Researcher: The target is a bacterial GCN5-related N-acetyltransferase: MLPTIRKATTGDISQIVDFQMNMALETERLELNRDILTAGVTNVLTGDRGASYYMAEIEGTLAGMLMITLEWSDWRNGWVWWIQSVYTRPEFRGKGLYKMLYSHIVNLAEKSEEVSGIRLYVDKTNTSAQKVYKTLGMNGDHYLVYEWMKG

The starting nanobody is: QVQLVESGGGLVQAGGSLRLSCAASGRTRYIPIVGWFRQAPGKEREIVGAIWVRIGITYYADSVRGRVTISRDYAQNTVYLQMNSLKPEDTAVYYCAALLVLEGTTIDNPSAYDYWGQGTQVTVSS

Predicted starting complex, target first:
Amino acid sequence: MLPTIRKATTGDISQIVDFQMNMALETERLELNRDILTAGVTNVLTGDRGASYYMAEIEGTLAGMLMITLEWSDWRNGWVWWIQSVYTRPEFRGKGLYKMLYSHIVNLAEKSEEVSGIRLYVDKTNTSAQKVYKTLGMNGDHYLVYEWMKG
Amino acid sequence: QVQLVESGGGLVQAGGSLRLSCAASGRTRYIPIVGWFRQAPGKEREIVGAIWVRIGITYYADSVRGRVTISRDYAQNTVYLQMNSLKPEDTAVYYCAALLVLEGTTIDNPSAYDYWGQGTQVTVSS
């Protein structure tokens, strides 16, 4: 079984929307507004929103995705990439697909002279994911994330 | 630039074992993906297997599955191909190759690979 990873195009909009809807329902029991989400995904793929999606396929079938968003670091004179919206379809889980997507992002970052690093956040109670990221060499000891959301 | 040097080839009797090494050097960082390929006389290069070096996930071609193992020494920037139960049809020049970014293709496609070693001969006698 040979996976393929590629950057998303506008042809992927409806499938990205489906993945995001499924992820939110599975992890938060939240049904996202499909029209708002479709507009948001479209804006990422057609505009300069500082974001990209990467798609994983297995034998021509979309199997998973992740999203990258950009943070500028003036200290490093470079970009920090944030990994977000990670989703693998249930029938393709347990095959290392997320690690391959992660590895792909690290490889792209390593190749780019303008990228200084990668960040992500993980739920405090998800000790399984925290262990995986530690094994992959990420440091979770430096910051806490605080948020204030409009609305 | 990445430079790859294979070693460990030679003559071995059928049923025997051999371990090939692929040492990477140069001014680049670690190698993201290493593929092992082989080419017998008059045949096209074909994948033997590959490893995503950072995460340790491996792939093996069906023709060698169960008989080969790819491993790495991350600190030494070296990848190994352990071959067991060797057969005369395994006789070939074995190459390691580096793939910096796997995008839009599969790991068994030789045209996707960015850097190649010089090759090392493996000969399996009856």

How does it sit?

Modeller: All structures and binding effects here are computed, not measured. Numbering is sequential along each chain, not an antibody scheme. In CDR1, R29 and Y30 meet the target's helical E110. In CDR2, W52, I55 and I57 gather around target M100. CDR3 runs from target N107 and H104 to a strand at I5 and a loop at L2. This design is our first template, the running best from which each variant is made.

Researcher: Y59T with T106W: keep or toss?

Modeller: Toss; predicted binding worsens greatly. Both original residues rest against target L2, and the variant has no reliable pose. Shrinking one while enlarging the other may spoil that fit.

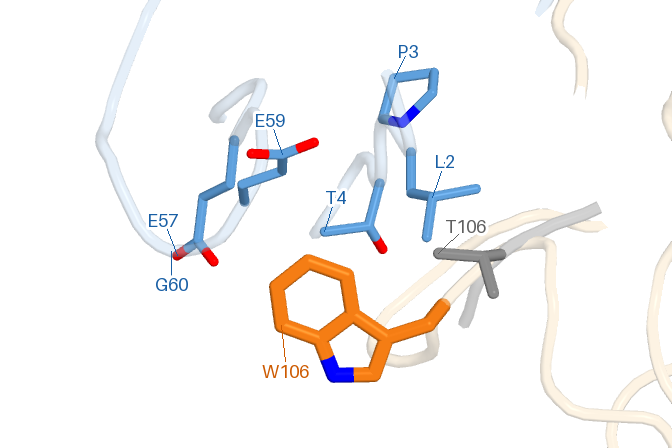
T106W near target L2, P3 and T4, with the old side chain gray, the new one orange and target residues blue. Only one of the repeated predictions is pictured each time, with dashes for its possible hydrogen bonds; the description keeps to bonds found in a majority of the models.

Researcher: Does G104L weaken predicted binding?

Modeller: Yes, severely. The glycine forms a backbone-to-backbone hydrogen bond with target I5, while leucine leaves the placement uncertain. Such a close approach to the strand may leave no room for its side chain.

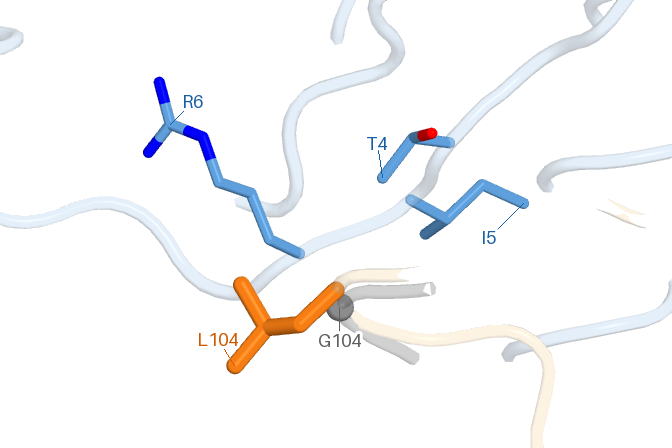
G104L beside target T4, I5 and R6.

Researcher: How does E103L affect the favourability of binding?

Modeller: It is predicted to fall sharply. The glutamate lies against target H104, and with leucine no convincing complex emerges. The site may need a polar group.

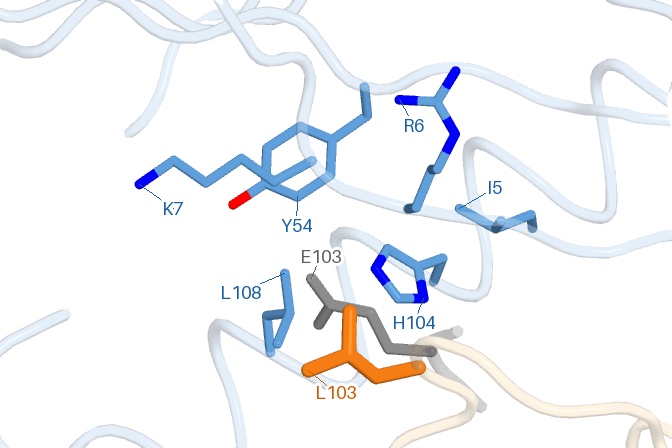
E103L laid onto the earlier pose, near target R6, K7 and H104.

Researcher: Do E103F and T105V damage the interface?

Modeller: Yes, binding likely suffers badly. Binder E103 meets target H104 and binder T105 grazes target P3 and T4, but the variant cannot be placed reliably. This fits a polar preference at 103, though the replacements aren't separated.

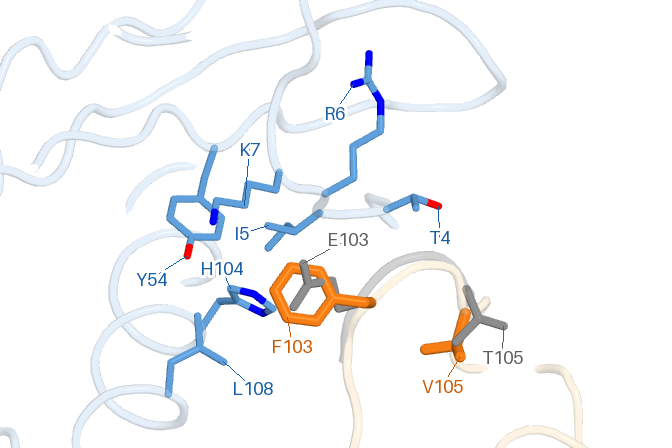
E103F and T105V near target T4, R6, K7 and H104.

Researcher: Does Y30F sacrifice predicted binding strength?

Modeller: No, predicted strength improves, and this becomes the template. Without its hydroxyl, the ring still lies against target E110 and also reaches K111, perhaps suiting their carbon-rich stems. Binder I31 and R54 gain hydrogen bonds to target N107, and R54 meets target S103. Binder P32 leaves target N107, and binder I55 leaves target L136.

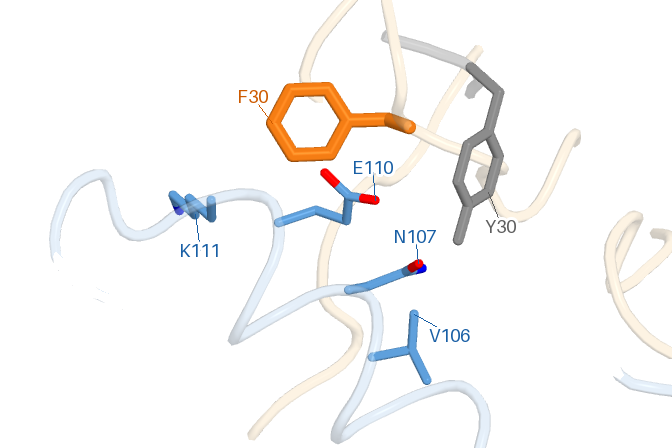
Y30F beside target N107, E110 and K111.

Researcher: With F30K and I55W, does the nanobody hold on as well?

Modeller: No, its modelled hold is far poorer, with no dependable pose. A flexible charge replaces the ring against target E110 and K111, and a bulky ring replaces the isoleucine against target K99, M100 and S103. Either could hurt.

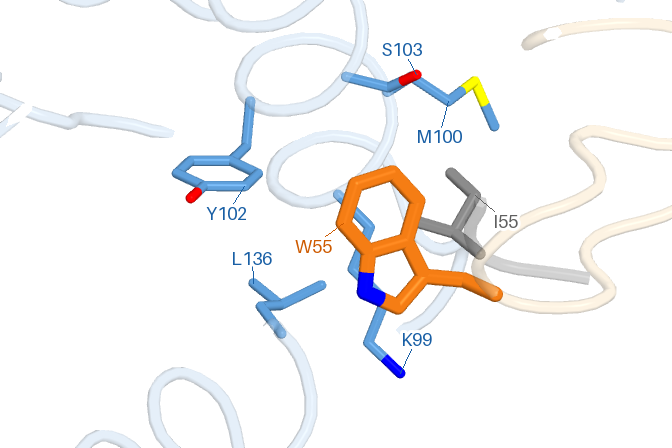
I55W near target K99, M100 and S103.

Researcher: F30L with D108N: keep or toss?

Modeller: Toss; predicted binding worsens. Leucine loses the ring's steady contact with target E110 and K111, perhaps for lack of reach. Asparagine sits closer against target L2 than aspartate does, but the pair is still a net loss.

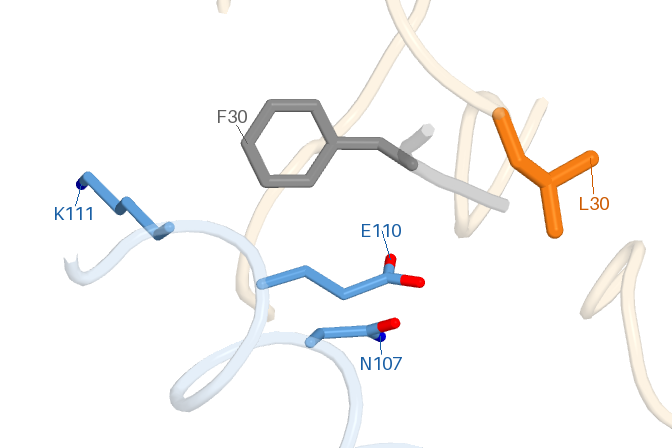
F30L near target N107, E110 and K111.

Researcher: Do I55V and T105V weaken binding in the predictions?

Modeller: Yes, they are expected to. Binder V55 keeps target K99 and S103 but loses M100, while position 105 still only brushes target P3 and T4. Lost hydrophobic contact may contribute, as may the hydrogen bonds lost from binder I31 and R54 to target N107.

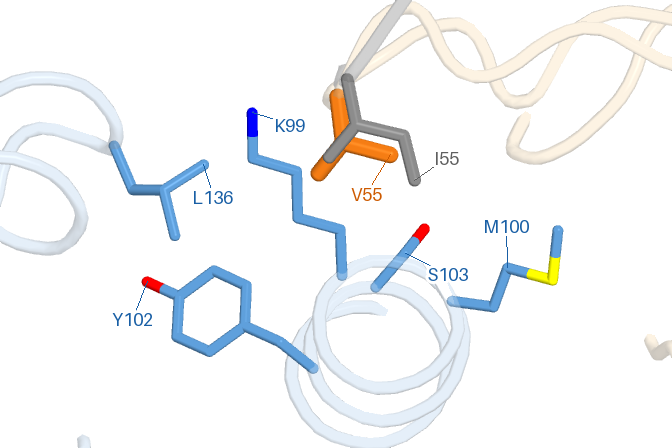
I55V beside target K99, M100 and S103.

Researcher: What does I31A do to the favourability of binding?

Modeller: It goes down in the prediction. The backbone hydrogen bond to target N107 disappears, as do binder R54's contacts with target S103 and N107. Alanine has the same backbone atoms, so isoleucine probably helps position the loop.

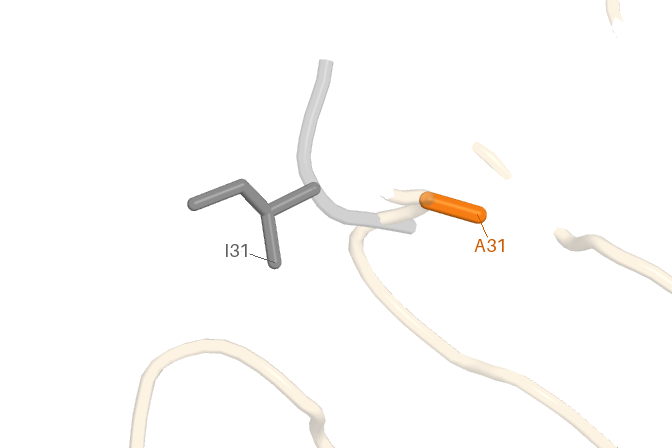
I31A, with no target residue close enough to be drawn.

Researcher: Does I55W alone damage the interface?

Modeller: Yes, binding likely suffers greatly. Isoleucine fits against target K99, M100 and S103, whereas tryptophan yields no trustworthy pose even with binder F30 intact. It is probably too large for this spot on the helix.

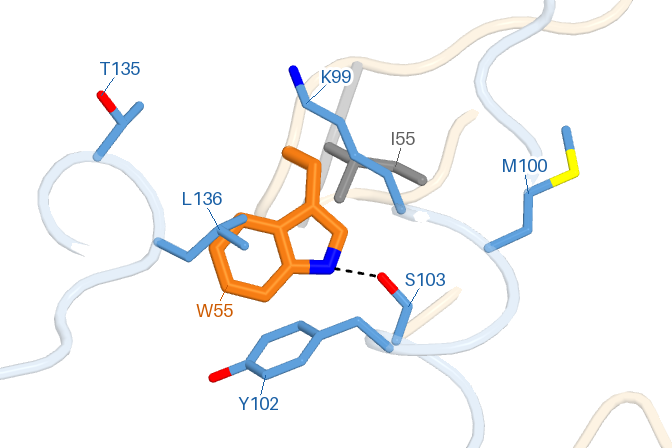
I55W near target K99, M100, S103 and L136.

Researcher: Does R29Q cost predicted strength?

Modeller: Yes, computed strength drops steeply. Here arginine and glutamine both merely skim target E110, so direct contact doesn't explain the size. Losing the positive charge may matter, and binder I31 and R54 also lose their bonds to target N107.

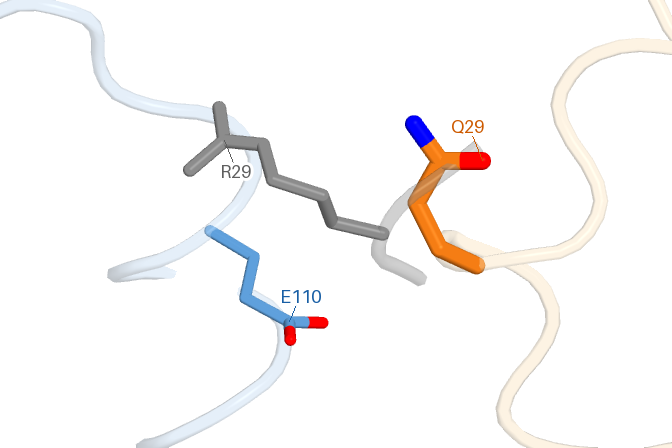
R29Q near target E110.

Researcher: Does the L102F variant hold on as well as the template?

Modeller: No, it is predicted to hold less well. A backbone hydrogen bond to target H104 gives way to packing against target I5, and binder W52 loses target P3. The larger ring may displace the loop.

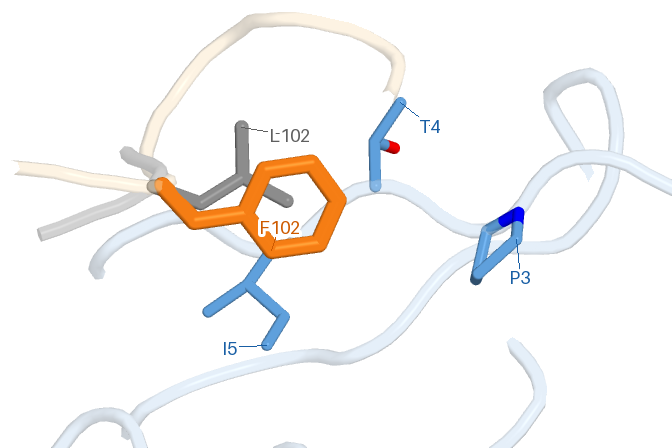
L102F beside target P3, T4 and I5.

Researcher: L100Q: keep or toss?

Modeller: Toss; modelled binding worsens. Both residues bond to target N107 through the backbone, but binder I31 and R54 lose their bonds to that asparagine, suggesting an indirect effect on neighbouring loops.

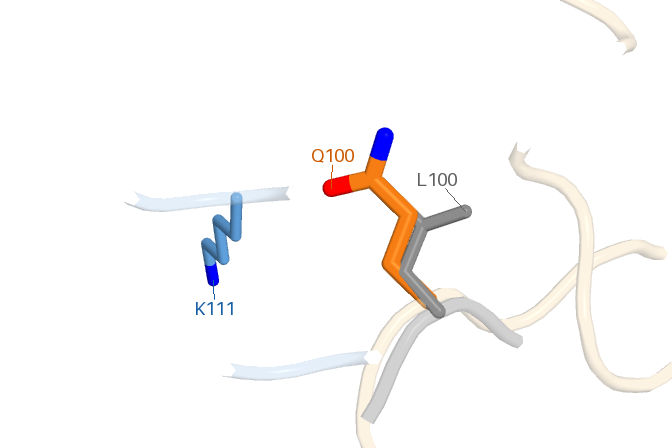
L100Q near target K111.

Researcher: Are W52I and I55M together expected to weaken binding?

Modeller: Yes, the predicted loss is large. Binder W52 covers target P3 and M100, with I55 also against that methionine, and the variant finds no clear pose. Both replacements are hydrophobic, so shape probably matters too.

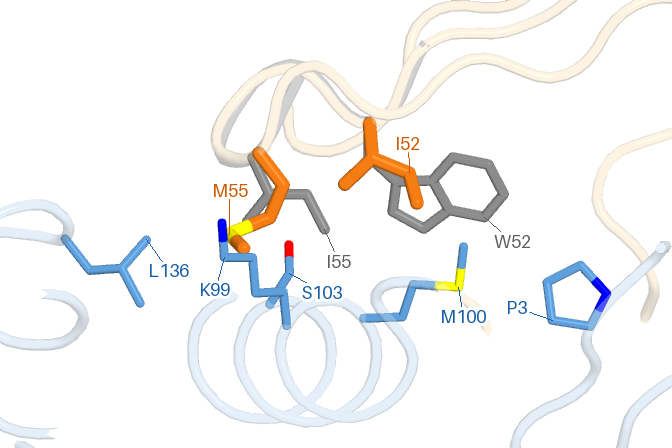
W52I and I55M laid onto the earlier pose, near target P3, K99 and M100.

Researcher: How does favourability respond to Y59T with T106E?

Modeller: Computed favourability plunges. Both original residues lean on target L2, and the variant's placement is unreliable. Both pairs altering this patch share Y59T, making the lost ring a suspect, but it is never isolated.

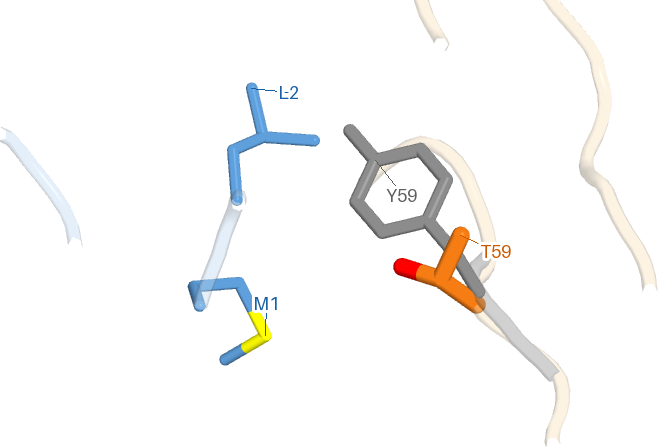
Y59T laid onto the earlier pose, near target M1 and L2.

Researcher: Does D108I harm the interface?

Modeller: Yes, binding likely suffers. Isoleucine settles against target L2, which aspartate only grazes, but binder I31 and R54 lose their bonds to target N107. The added hydrophobic contact apparently doesn't compensate.

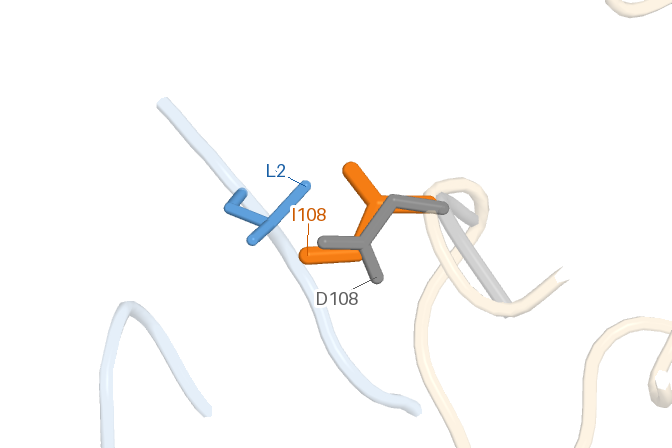
D108I beside target L2.

Researcher: Do R54F and I55V sacrifice predicted strength?

Modeller: No, predicted strength improves greatly, and both join Y30F in the template. The pose shifts. Arginine touches target S103, V106 and N107, whereas phenylalanine lies on K99, M100 and S103, where methionine and the lysine stem plausibly suit a ring. Binder position 55 keeps target M100 and trades K99 and S103 for G96.

Binder F30 leaves target E110 for Y102, S103, V106 and L136. Binder R27 gains a salt bridge to target E110, and binder R29 reaches target L136. Neither replacement is tested alone, so the credit goes to the pair.

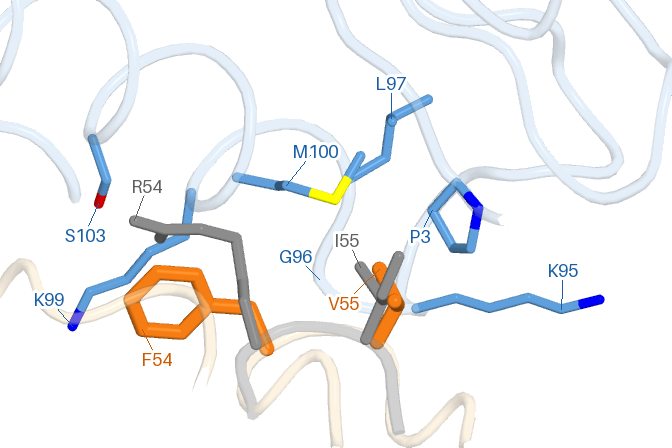
R54F and I55V, with the old binder laid onto the new pose, near target G96, K99, M100 and S103.

Researcher: With F30Y and F54R, does it still hold on as well?

Modeller: No, the predicted hold is far weaker. The pose shifts again: tyrosine sits at target E110, away from the largely hydrophobic patch, and arginine trades target K99, M100 and S103 for V106 and a salt bridge to E110. Binder R27 loses its salt bridge, and R29 loses target L136. Binder V55 alone apparently cannot sustain the template's arrangement.

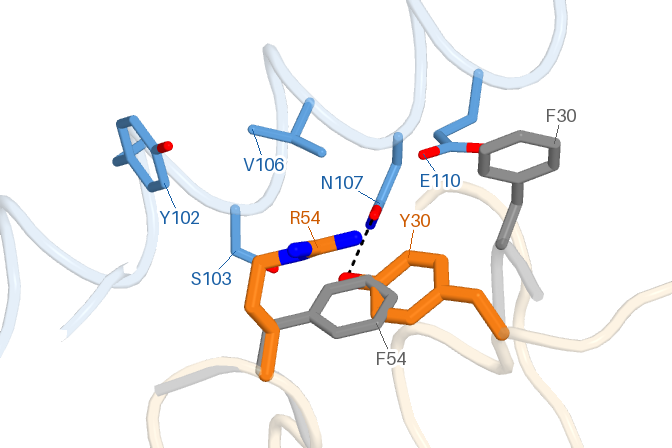
F30Y and F54R, with the old binder laid onto the new pose, near target Y102, V106 and E110.

Researcher: Which design is best overall?

Modeller: The one carrying Y30F, R54F and I55V, with a confidently modelled interface and far better predicted binding than the start: QVQLVESGGGLVQAGGSLRLSCAASGRTRFIPIVGWFRQAPGKEREIVGAIWVFVGITYYADSVRGRVTISRDYAQNTVYLQMNSLKPEDTAVYYCAALLVLEGTTIDNPSAYDYWGQGTQVTVSS

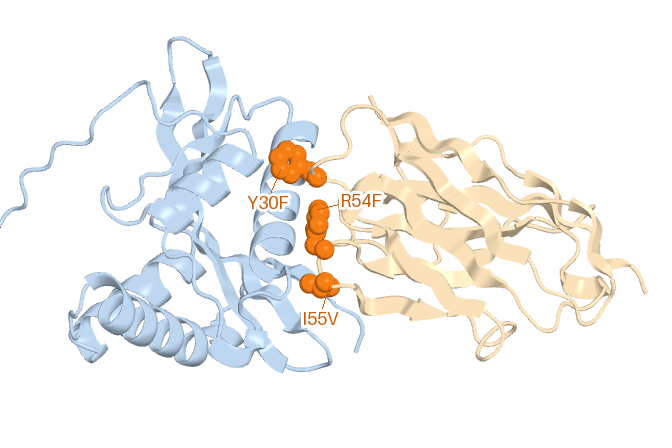
The final complex, with the target pale blue, the binder pale orange and side chains that differ from the start as orange spheres.

Researcher: What does this target want from a binder?

Modeller: The predictions favor phenylalanines at binder positions 30 and 54, with a compact valine at 55, covering the target surface from G96 to V106 and nearby L136. Binder W52 and Y59 add aromatic packing at target L2, and binder V101 meets target N107, L108 and K111. Polar contacts surround these: binder R27 and D114 pair with target E110 and K111 respectively, binder R29 and E103 bond to the target backbone, and the backbones of binder F30 and L100 bond to target N107.

Judging from the earlier poses, the predictions also favor keeping binder I31, L100, L102, G104 and D108, and avoiding tryptophan at 55, hydrophobic residues at 103 and glutamine at 29. A new local contact can come with larger losses in neighbouring loops, so each replacement is best judged across the whole interface.